# Fitting a minibinder to an SRPBCC family protein

How does a small helical protein cover a surface that offers mostly nonpolar side chains? This site, on an SRPBCC family protein from Flavobacteriales, mixes flexible methionines with prolines, phenylalanines and branched hydrocarbon groups. A binder must match their shape while accommodating a few lysines and amides.

Target sequence: MEIKSPIAQVGCTSEVLFDFVSNLENLESLLPSDQVQSFQLDGDVCQFKVAGGFDVVIKKTSEERPEFIQFSSQQGTPIRFGLTVKMESLDNGSNVQVVCDADLNPFMKMMAEKPLQKIFDGMVEKIVGRFPLG

Starting minibinder, 70 residues: SPSEEELRRMRKLAYVFLFFTHLMLGLAEDEEEFRRVEEEIREYRKLMPPYLQKAILEAIREARARAEAQ

Here is the predicted structure of the unmutated complex.
Amino acid sequence: MEIKSPIAQVGCTSEVLFDFVSNLENLESLLPSDQVQSFQLDGDVCQFKVAGGFDVVIKKTSEERPEFIQFSSQQGTPIRFGLTVKMESLDNGSNVQVVCDADLNPFMKMMAEKPLQKIFDGMVEKIVGRFPLG
Amino acid sequence: SPSEEELRRMRKLAYVFLFFTHLMLGLAEDEEEFRRVEEEIREYRKLMPPYLQKAILEAIREARARAEAQ
Repeated sequence: MEIKSPIAQVGCTSEVLFDFVSNLENLESLLPSDQVQSFQLDGDVCQFKVAGGFDVVIKKTSEERPEFIQFSSQQGTPIRFGLTVKMESLDNGSNVQVVCDADLNPFMKMMAEKPLQKIFDGMVEKIVGRFPLG
Repeated sequence: SPSEEELRRMRKLAYVFLFFTHLMLGLAEDEEEFRRVEEEIREYRKLMPPYLQKAILEAIREARARAEAQ
């Protein structure tokens, strides 16, 4: 199952945007703050708890500055998924898009699409808010 | 009686379903959205095996109580 955020324009270069997203300390600010507790970092791995007492463990698995960063869910996370943050340089600022690939059976896809879309749309909105145009 | 593999699959289904139930309810930003999401989850519940019915209702009740405390 693939979920894509809108492509959004931000008011910084793709290099600045990459450096912000690549630093996992900043990842917490891109998540729904009222849904996330106990955010912890260890190298390229972050872990946090979400509503219902579920653990989410995510590792930065690949990157190419300033074009993309890839993350993968780790053992202990309820669903298997990958995230890619894509960045493209523009004459004035840069573009960003978040792409999620979730390994869900057809039955769960019906339930998952809307909430996952809302999370990733929100992530991009937070990036835009951090680096506003003009 | 169900096989170990069948029981493992049933537990995984329950776990993932409850994860999305809590996620959907938690992402609701106001009472109107919460009610719409709650109704949608109740419709999904009807498609779930009977052993999940009570856990889903408890998840909805818990999420509503948490929202009202704020």

All structures and binding outcomes here are computed, not measured. Each step makes one replacement in the binder and compares the variant with the best design so far.

## Step 1

Problem: Is binding to the target diminished in the histidine 22 to tyrosine variant?

Solution: No, predicted binding is undiminished. Either ring, on the binder's first helix, lies against target Ala51, Gly52 and Phe54, so the larger one finds no new partner. His22 stays.

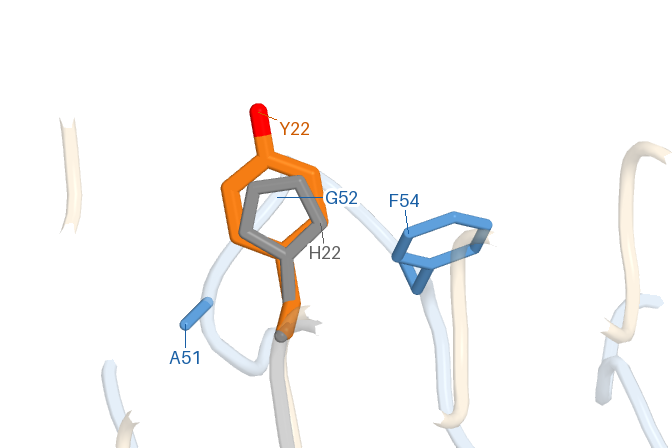
Histidine 22 to tyrosine beside target Ala51, Gly52 and Phe54, with the old side chain gray, the new one orange and target residues blue. These views use one predicted model apiece and draw its polar contacts as dashes; a bond that most other predictions lack is treated as absent in the text.

## Step 2

Problem: Say what methionine 48 to phenylalanine does to the interaction with the target.

Solution: Nothing notable; the modelled interaction holds. This loop position meets target Phe107 either way, and an aromatic ring seems to serve no better than a flexible nonpolar chain. Met48 stays.

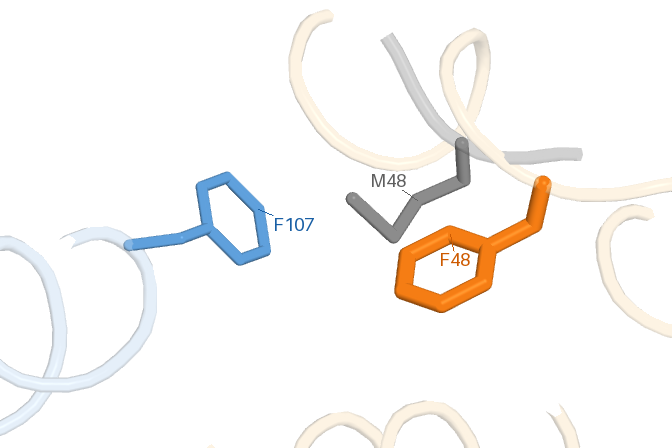
Methionine 48 to phenylalanine near target Phe107, with the old binder overlaid on the new pose.

## Step 3

Problem: Any binding penalty from methionine 24 to tryptophan?

Solution: None; the prediction is a bonus. Methionine on the first helix touches target Pro115, while tryptophan also reaches Met111 and Lys114. Its broad ring plausibly covers more nonpolar surface. Other contacts shift too, with binder Ile41 meeting target Met111 and binder Pro49 meeting target Phe107. Trp24 is carried forward.

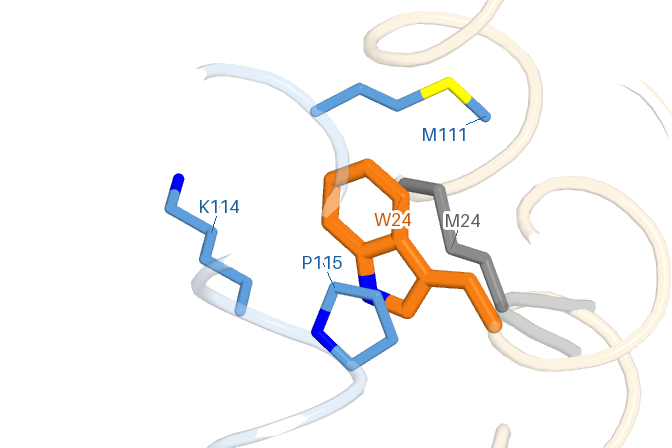
Methionine 24 to tryptophan with target Met111, Lys114 and Pro115.

## Step 4

Problem: Is the leucine 18 to valine variant predicted to bind the target more strongly?

Solution: No, it appears comparable. Leucine on the first helix only grazes target Phe54, whereas valine rests against it. Binder Arg66 gains hydrogen bonds to the target backbone at Gly52 and Gly53, but binder His22 leaves Phe54, among other losses. The changes may cancel, and Leu18 stays.

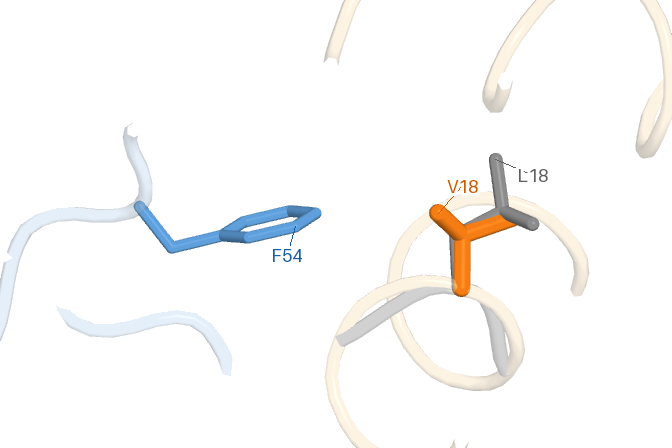
Leucine 18 to valine beside target Phe54.

## Step 5

Problem: Quick check on tyrosine 44 to lysine: gain, loss, or wash?

Solution: A predicted gain. On the second helix, lysine keeps tyrosine's contact with target Met110 and Met111 but gives up its hydrogen bond to the Met110 backbone. A flexible chain may fit here more easily than a ring, though the contacts alone do not explain the gain. Lys44 is carried forward.

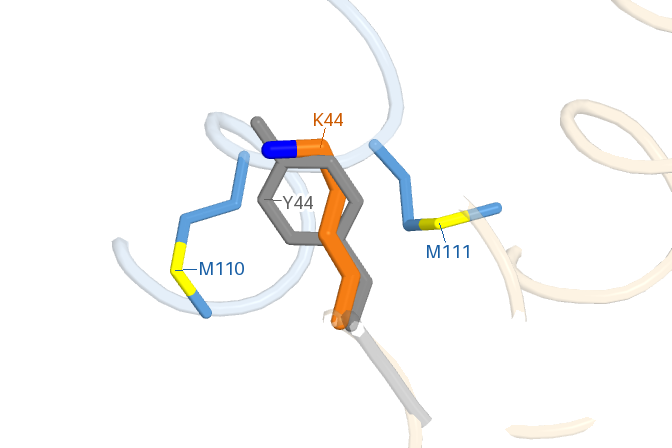
Tyrosine 44 to lysine with target Met110 and Met111.

## Step 6

Problem: Which better describes the leucine 27 to proline variant: a stronger binder than the best design so far, or a weaker one?

Solution: A far weaker one in the prediction, with no reliable placement on the target. Leucine, at the end of the first helix, nestles among target Pro32, Pro115, Lys118 and Ile119, and its backbone hydrogen-bonds to Lys118. Proline probably sacrifices that reach and distorts the helix. Leu27 stays.

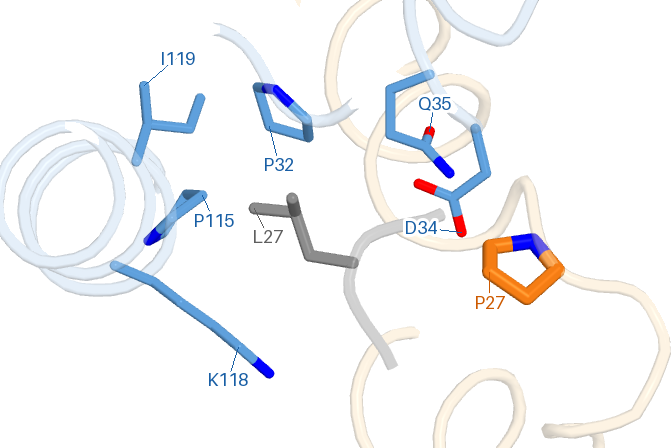
Leucine 27 to proline, overlaid on the earlier pose, with target Pro32, Asp34, Gln35, Pro115, Lys118 and Ile119.

## Step 7

Problem: Is binding diminished in the lysine 44 to glutamine variant?

Solution: No, it is computed to be undiminished. Glutamine keeps contact with target Met111 and loses Met110. Because a neutral chain does as well, the gain over tyrosine probably owes little to positive charge. Lys44 stays.

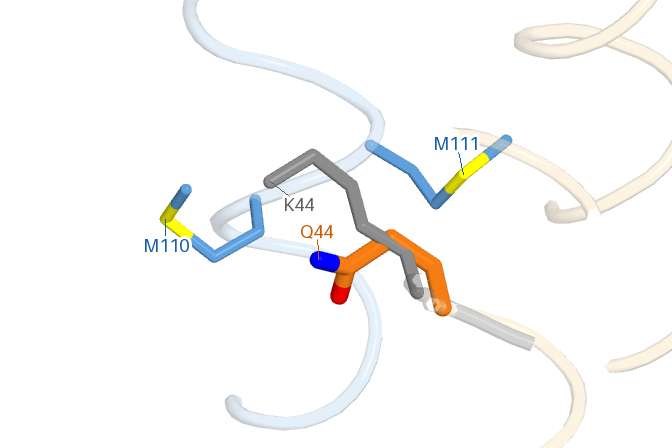
Lysine 44 to glutamine with target Met110 and Met111.

## Step 8

Problem: Say what leucine 47 to alanine does to the interaction.

Solution: Little changes; the interaction is predicted to hold. Shortening this second-helix side chain removes its contact with target Met110, while binder Leu52 picks up target Phe107. The lost contact seems dispensable or compensated. Leu47 stays.

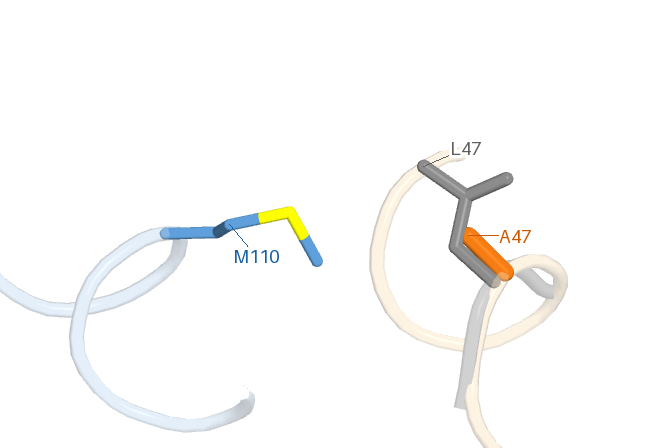
Leucine 47 to alanine near target Met110.

## Step 9

Problem: Any binding penalty from leucine 13 to phenylalanine?

Solution: None is predicted, and no bonus either. On the first helix, the ring keeps leucine's contacts with target Asn105 and Met108 and adds Phe107. Touching more of the target does not automatically improve a design. Leu13 stays.

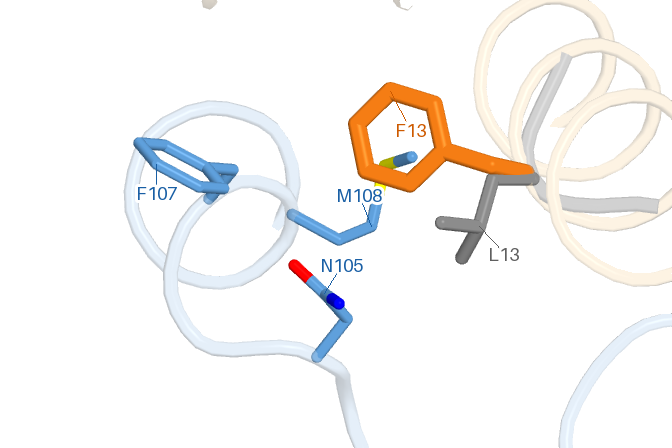
Leucine 13 to phenylalanine with target Asn105, Phe107 and Met108.

## Step 10

Problem: Is the leucine 23 to tyrosine variant predicted to bind more strongly?

Solution: No, it is predicted to bind far more weakly, and its position on the target is uncertain. Leucine on the first helix fits against target Pro115 and Ile119. A longer, rigid ring with a polar tip probably cannot fit that nonpolar space. Leu23 stays.

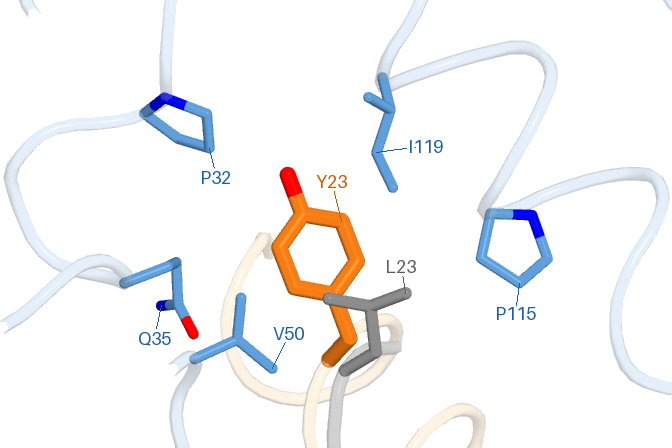
Leucine 23 to tyrosine with target Pro32, Gln35, Val50, Pro115 and Ile119.

## Step 11

Problem: Quick check on leucine 47 to valine: gain, loss, or wash?

Solution: A computed wash. The shorter valine still reaches target Met110. Together with the alanine result, this suggests that size matters little here. Leu47 stays.

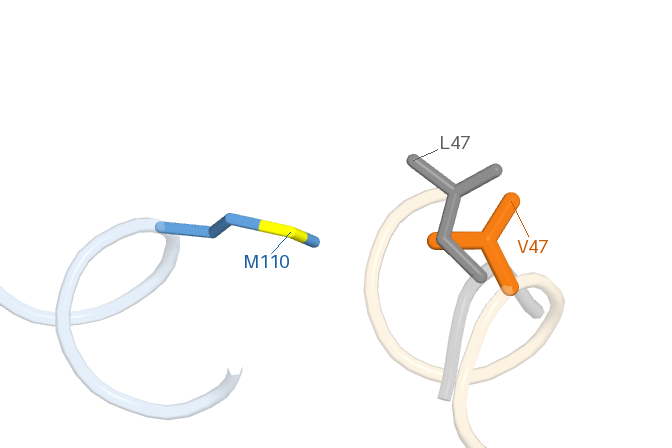
Leucine 47 to valine beside target Met110.

## Step 12

Problem: Is the phenylalanine 17 to leucine variant a stronger binder than the best design so far, or a weaker one?

Solution: A weaker one, as modelled. Leucine on the first helix retains the ring's contacts with target Met108 and Met111 and adds Phe107. Elsewhere, binder Phe19 loses target Ile79, and binder Met48 shifts from target Met108 to Met111. The cost may lie in that rearrangement, since the local contacts do not explain it. Phe17 stays.

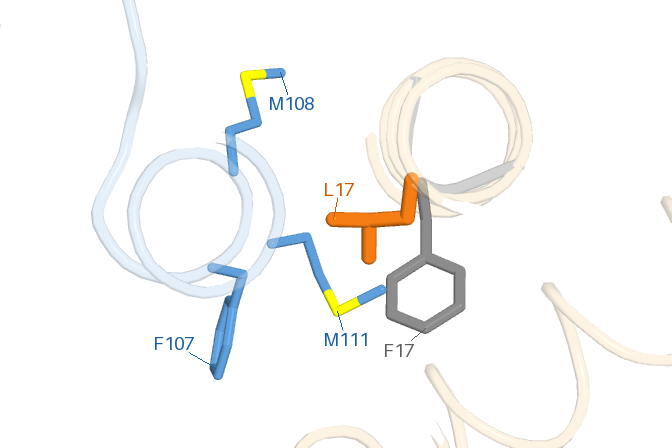
Phenylalanine 17 to leucine with target Phe107, Met108 and Met111.

## Step 13

Problem: Is binding diminished in the leucine 13 to glutamate variant?

Solution: No, it is expected to be undiminished. Glutamate trades leucine's packing against target Asn105 and Met108 for a hydrogen bond to Asn105. Tolerance of both a ring and a charge suggests a partly exposed position. Leu13 stays.

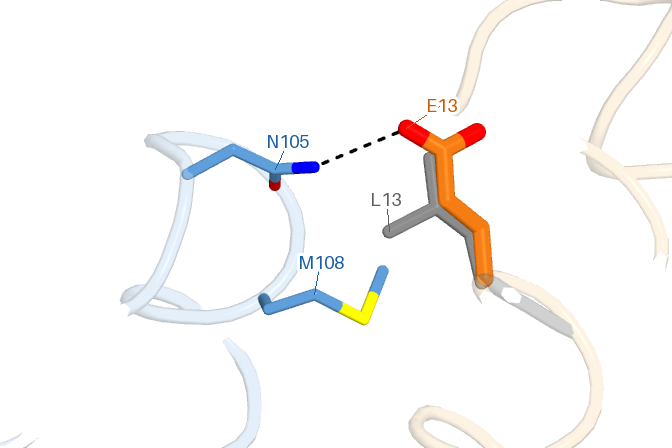
Leucine 13 to glutamate with target Asn105 and Met108.

## Step 14

Problem: Say what proline 49 to methionine does to the interaction.

Solution: It greatly loosens the predicted interaction. Proline, in the loop after the second helix, leans on target Phe107, while methionine finds no lasting partner. Proline also restricts the backbone, so its removal may unsettle the loop. Pro49 stays.

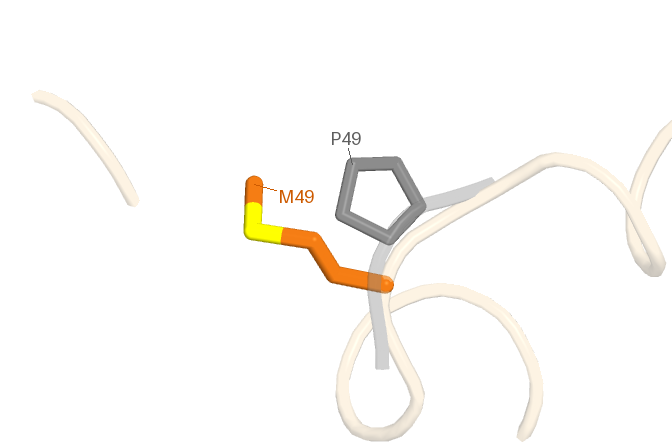
Proline 49 to methionine, with the old binder overlaid on the new pose.

## Step 15

Problem: Any binding penalty from alanine 28 to glycine?

Solution: Yes, a large predicted penalty. Alanine, in the loop after the first helix, only brushes target Lys118, and glycine makes no consistent contact. That seems too little to explain the result. Glycine's flexibility may disturb the fold, which would fit the more distant losses, such as binder Phe19 leaving target Ile79. Ala28 stays.

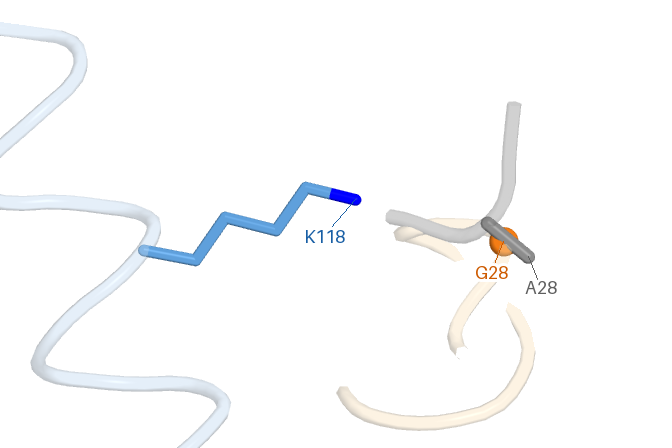
Alanine 28 to glycine near target Lys118.

## Step 16

Problem: Is the phenylalanine 17 to alanine variant predicted to bind more strongly?

Solution: Yes, its modelled binding is stronger. Alanine keeps target Met108 but releases Met111, which binder Trp24 and Met48 now engage, and binder Leu52 gains target Phe107. Removing the ring may let these neighbours settle. Leucine fared worse than phenylalanine, however, so the benefit does not simply track decreasing size. Ala17 is carried forward.

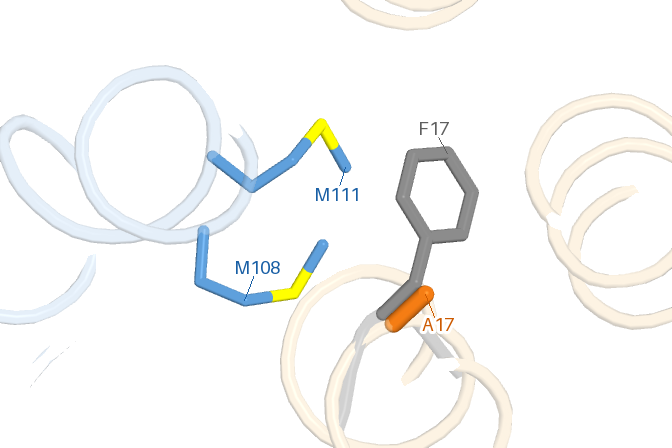
Phenylalanine 17 to alanine with target Met108 and Met111.

## Step 17

Problem: Quick check on phenylalanine 19 to tyrosine: gain, loss, or wash?

Solution: A large predicted loss. Phenylalanine on the first helix sits among target Val50, Phe54, Pro78 and Ile79, and tyrosine keeps all but Ile79. The added hydroxyl probably shifts the ring or is costly to bury without a hydrogen-bond partner. Phe19 stays.

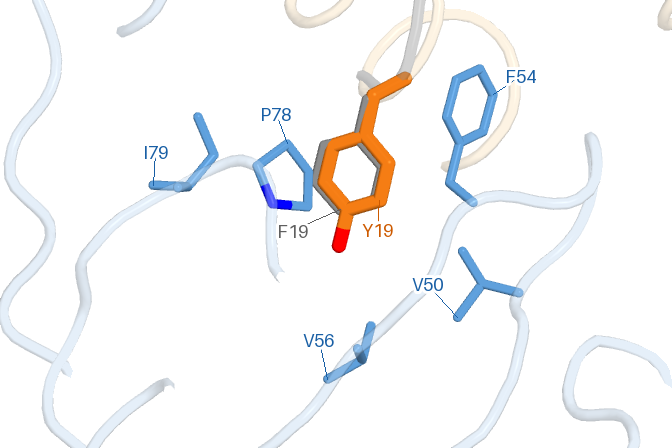
Phenylalanine 19 to tyrosine with target Val50, Phe54, Val56, Pro78 and Ile79.

## The resulting design

The best design overall combines methionine 24 to tryptophan, tyrosine 44 to lysine and phenylalanine 17 to alanine. It ranks far above the start in predicted binding, and its interface is modelled with confidence.

Final sequence: SPSEEELRRMRKLAYVALFFTHLWLGLAEDEEEFRRVEEEIREKRKLMPPYLQKAILEAIREARARAEAQ

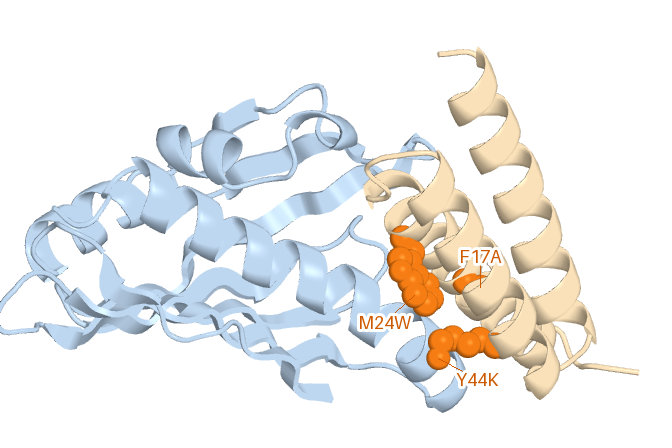
The whole final complex, with the target pale blue, the binder pale orange and side chains that differ from the start as orange spheres.

## What this target wants

The predictions favor a closely fitted nonpolar face on the binder's first helix. It places Phe19 in the target patch around Val50 and Ile79, Leu23 and Leu27 against target Pro115 and Ile119, and broad Trp24 across target Met111, Lys114 and Pro115. Binder Tyr15, Val16 and Phe20 extend this face, while binder Glu33 and Glu40 form salt bridges with target Lys118 and Lys114 respectively, though no step tests these positions.

Near the target's methionines, the predictions favor alanine at binder position 17 and a flexible lysine or glutamine at 44. Binder positions 13, 18, 22, 47 and 48 tolerate the replacements tried without benefiting from them.

The binder replacements to avoid, by these predictions, are tyrosine at 19 or 23, proline at 27 and leucine at 17. Binder Ala28 and Pro49 are also worth keeping: they touch little of the target, but may hold the loops in the shape the interface needs.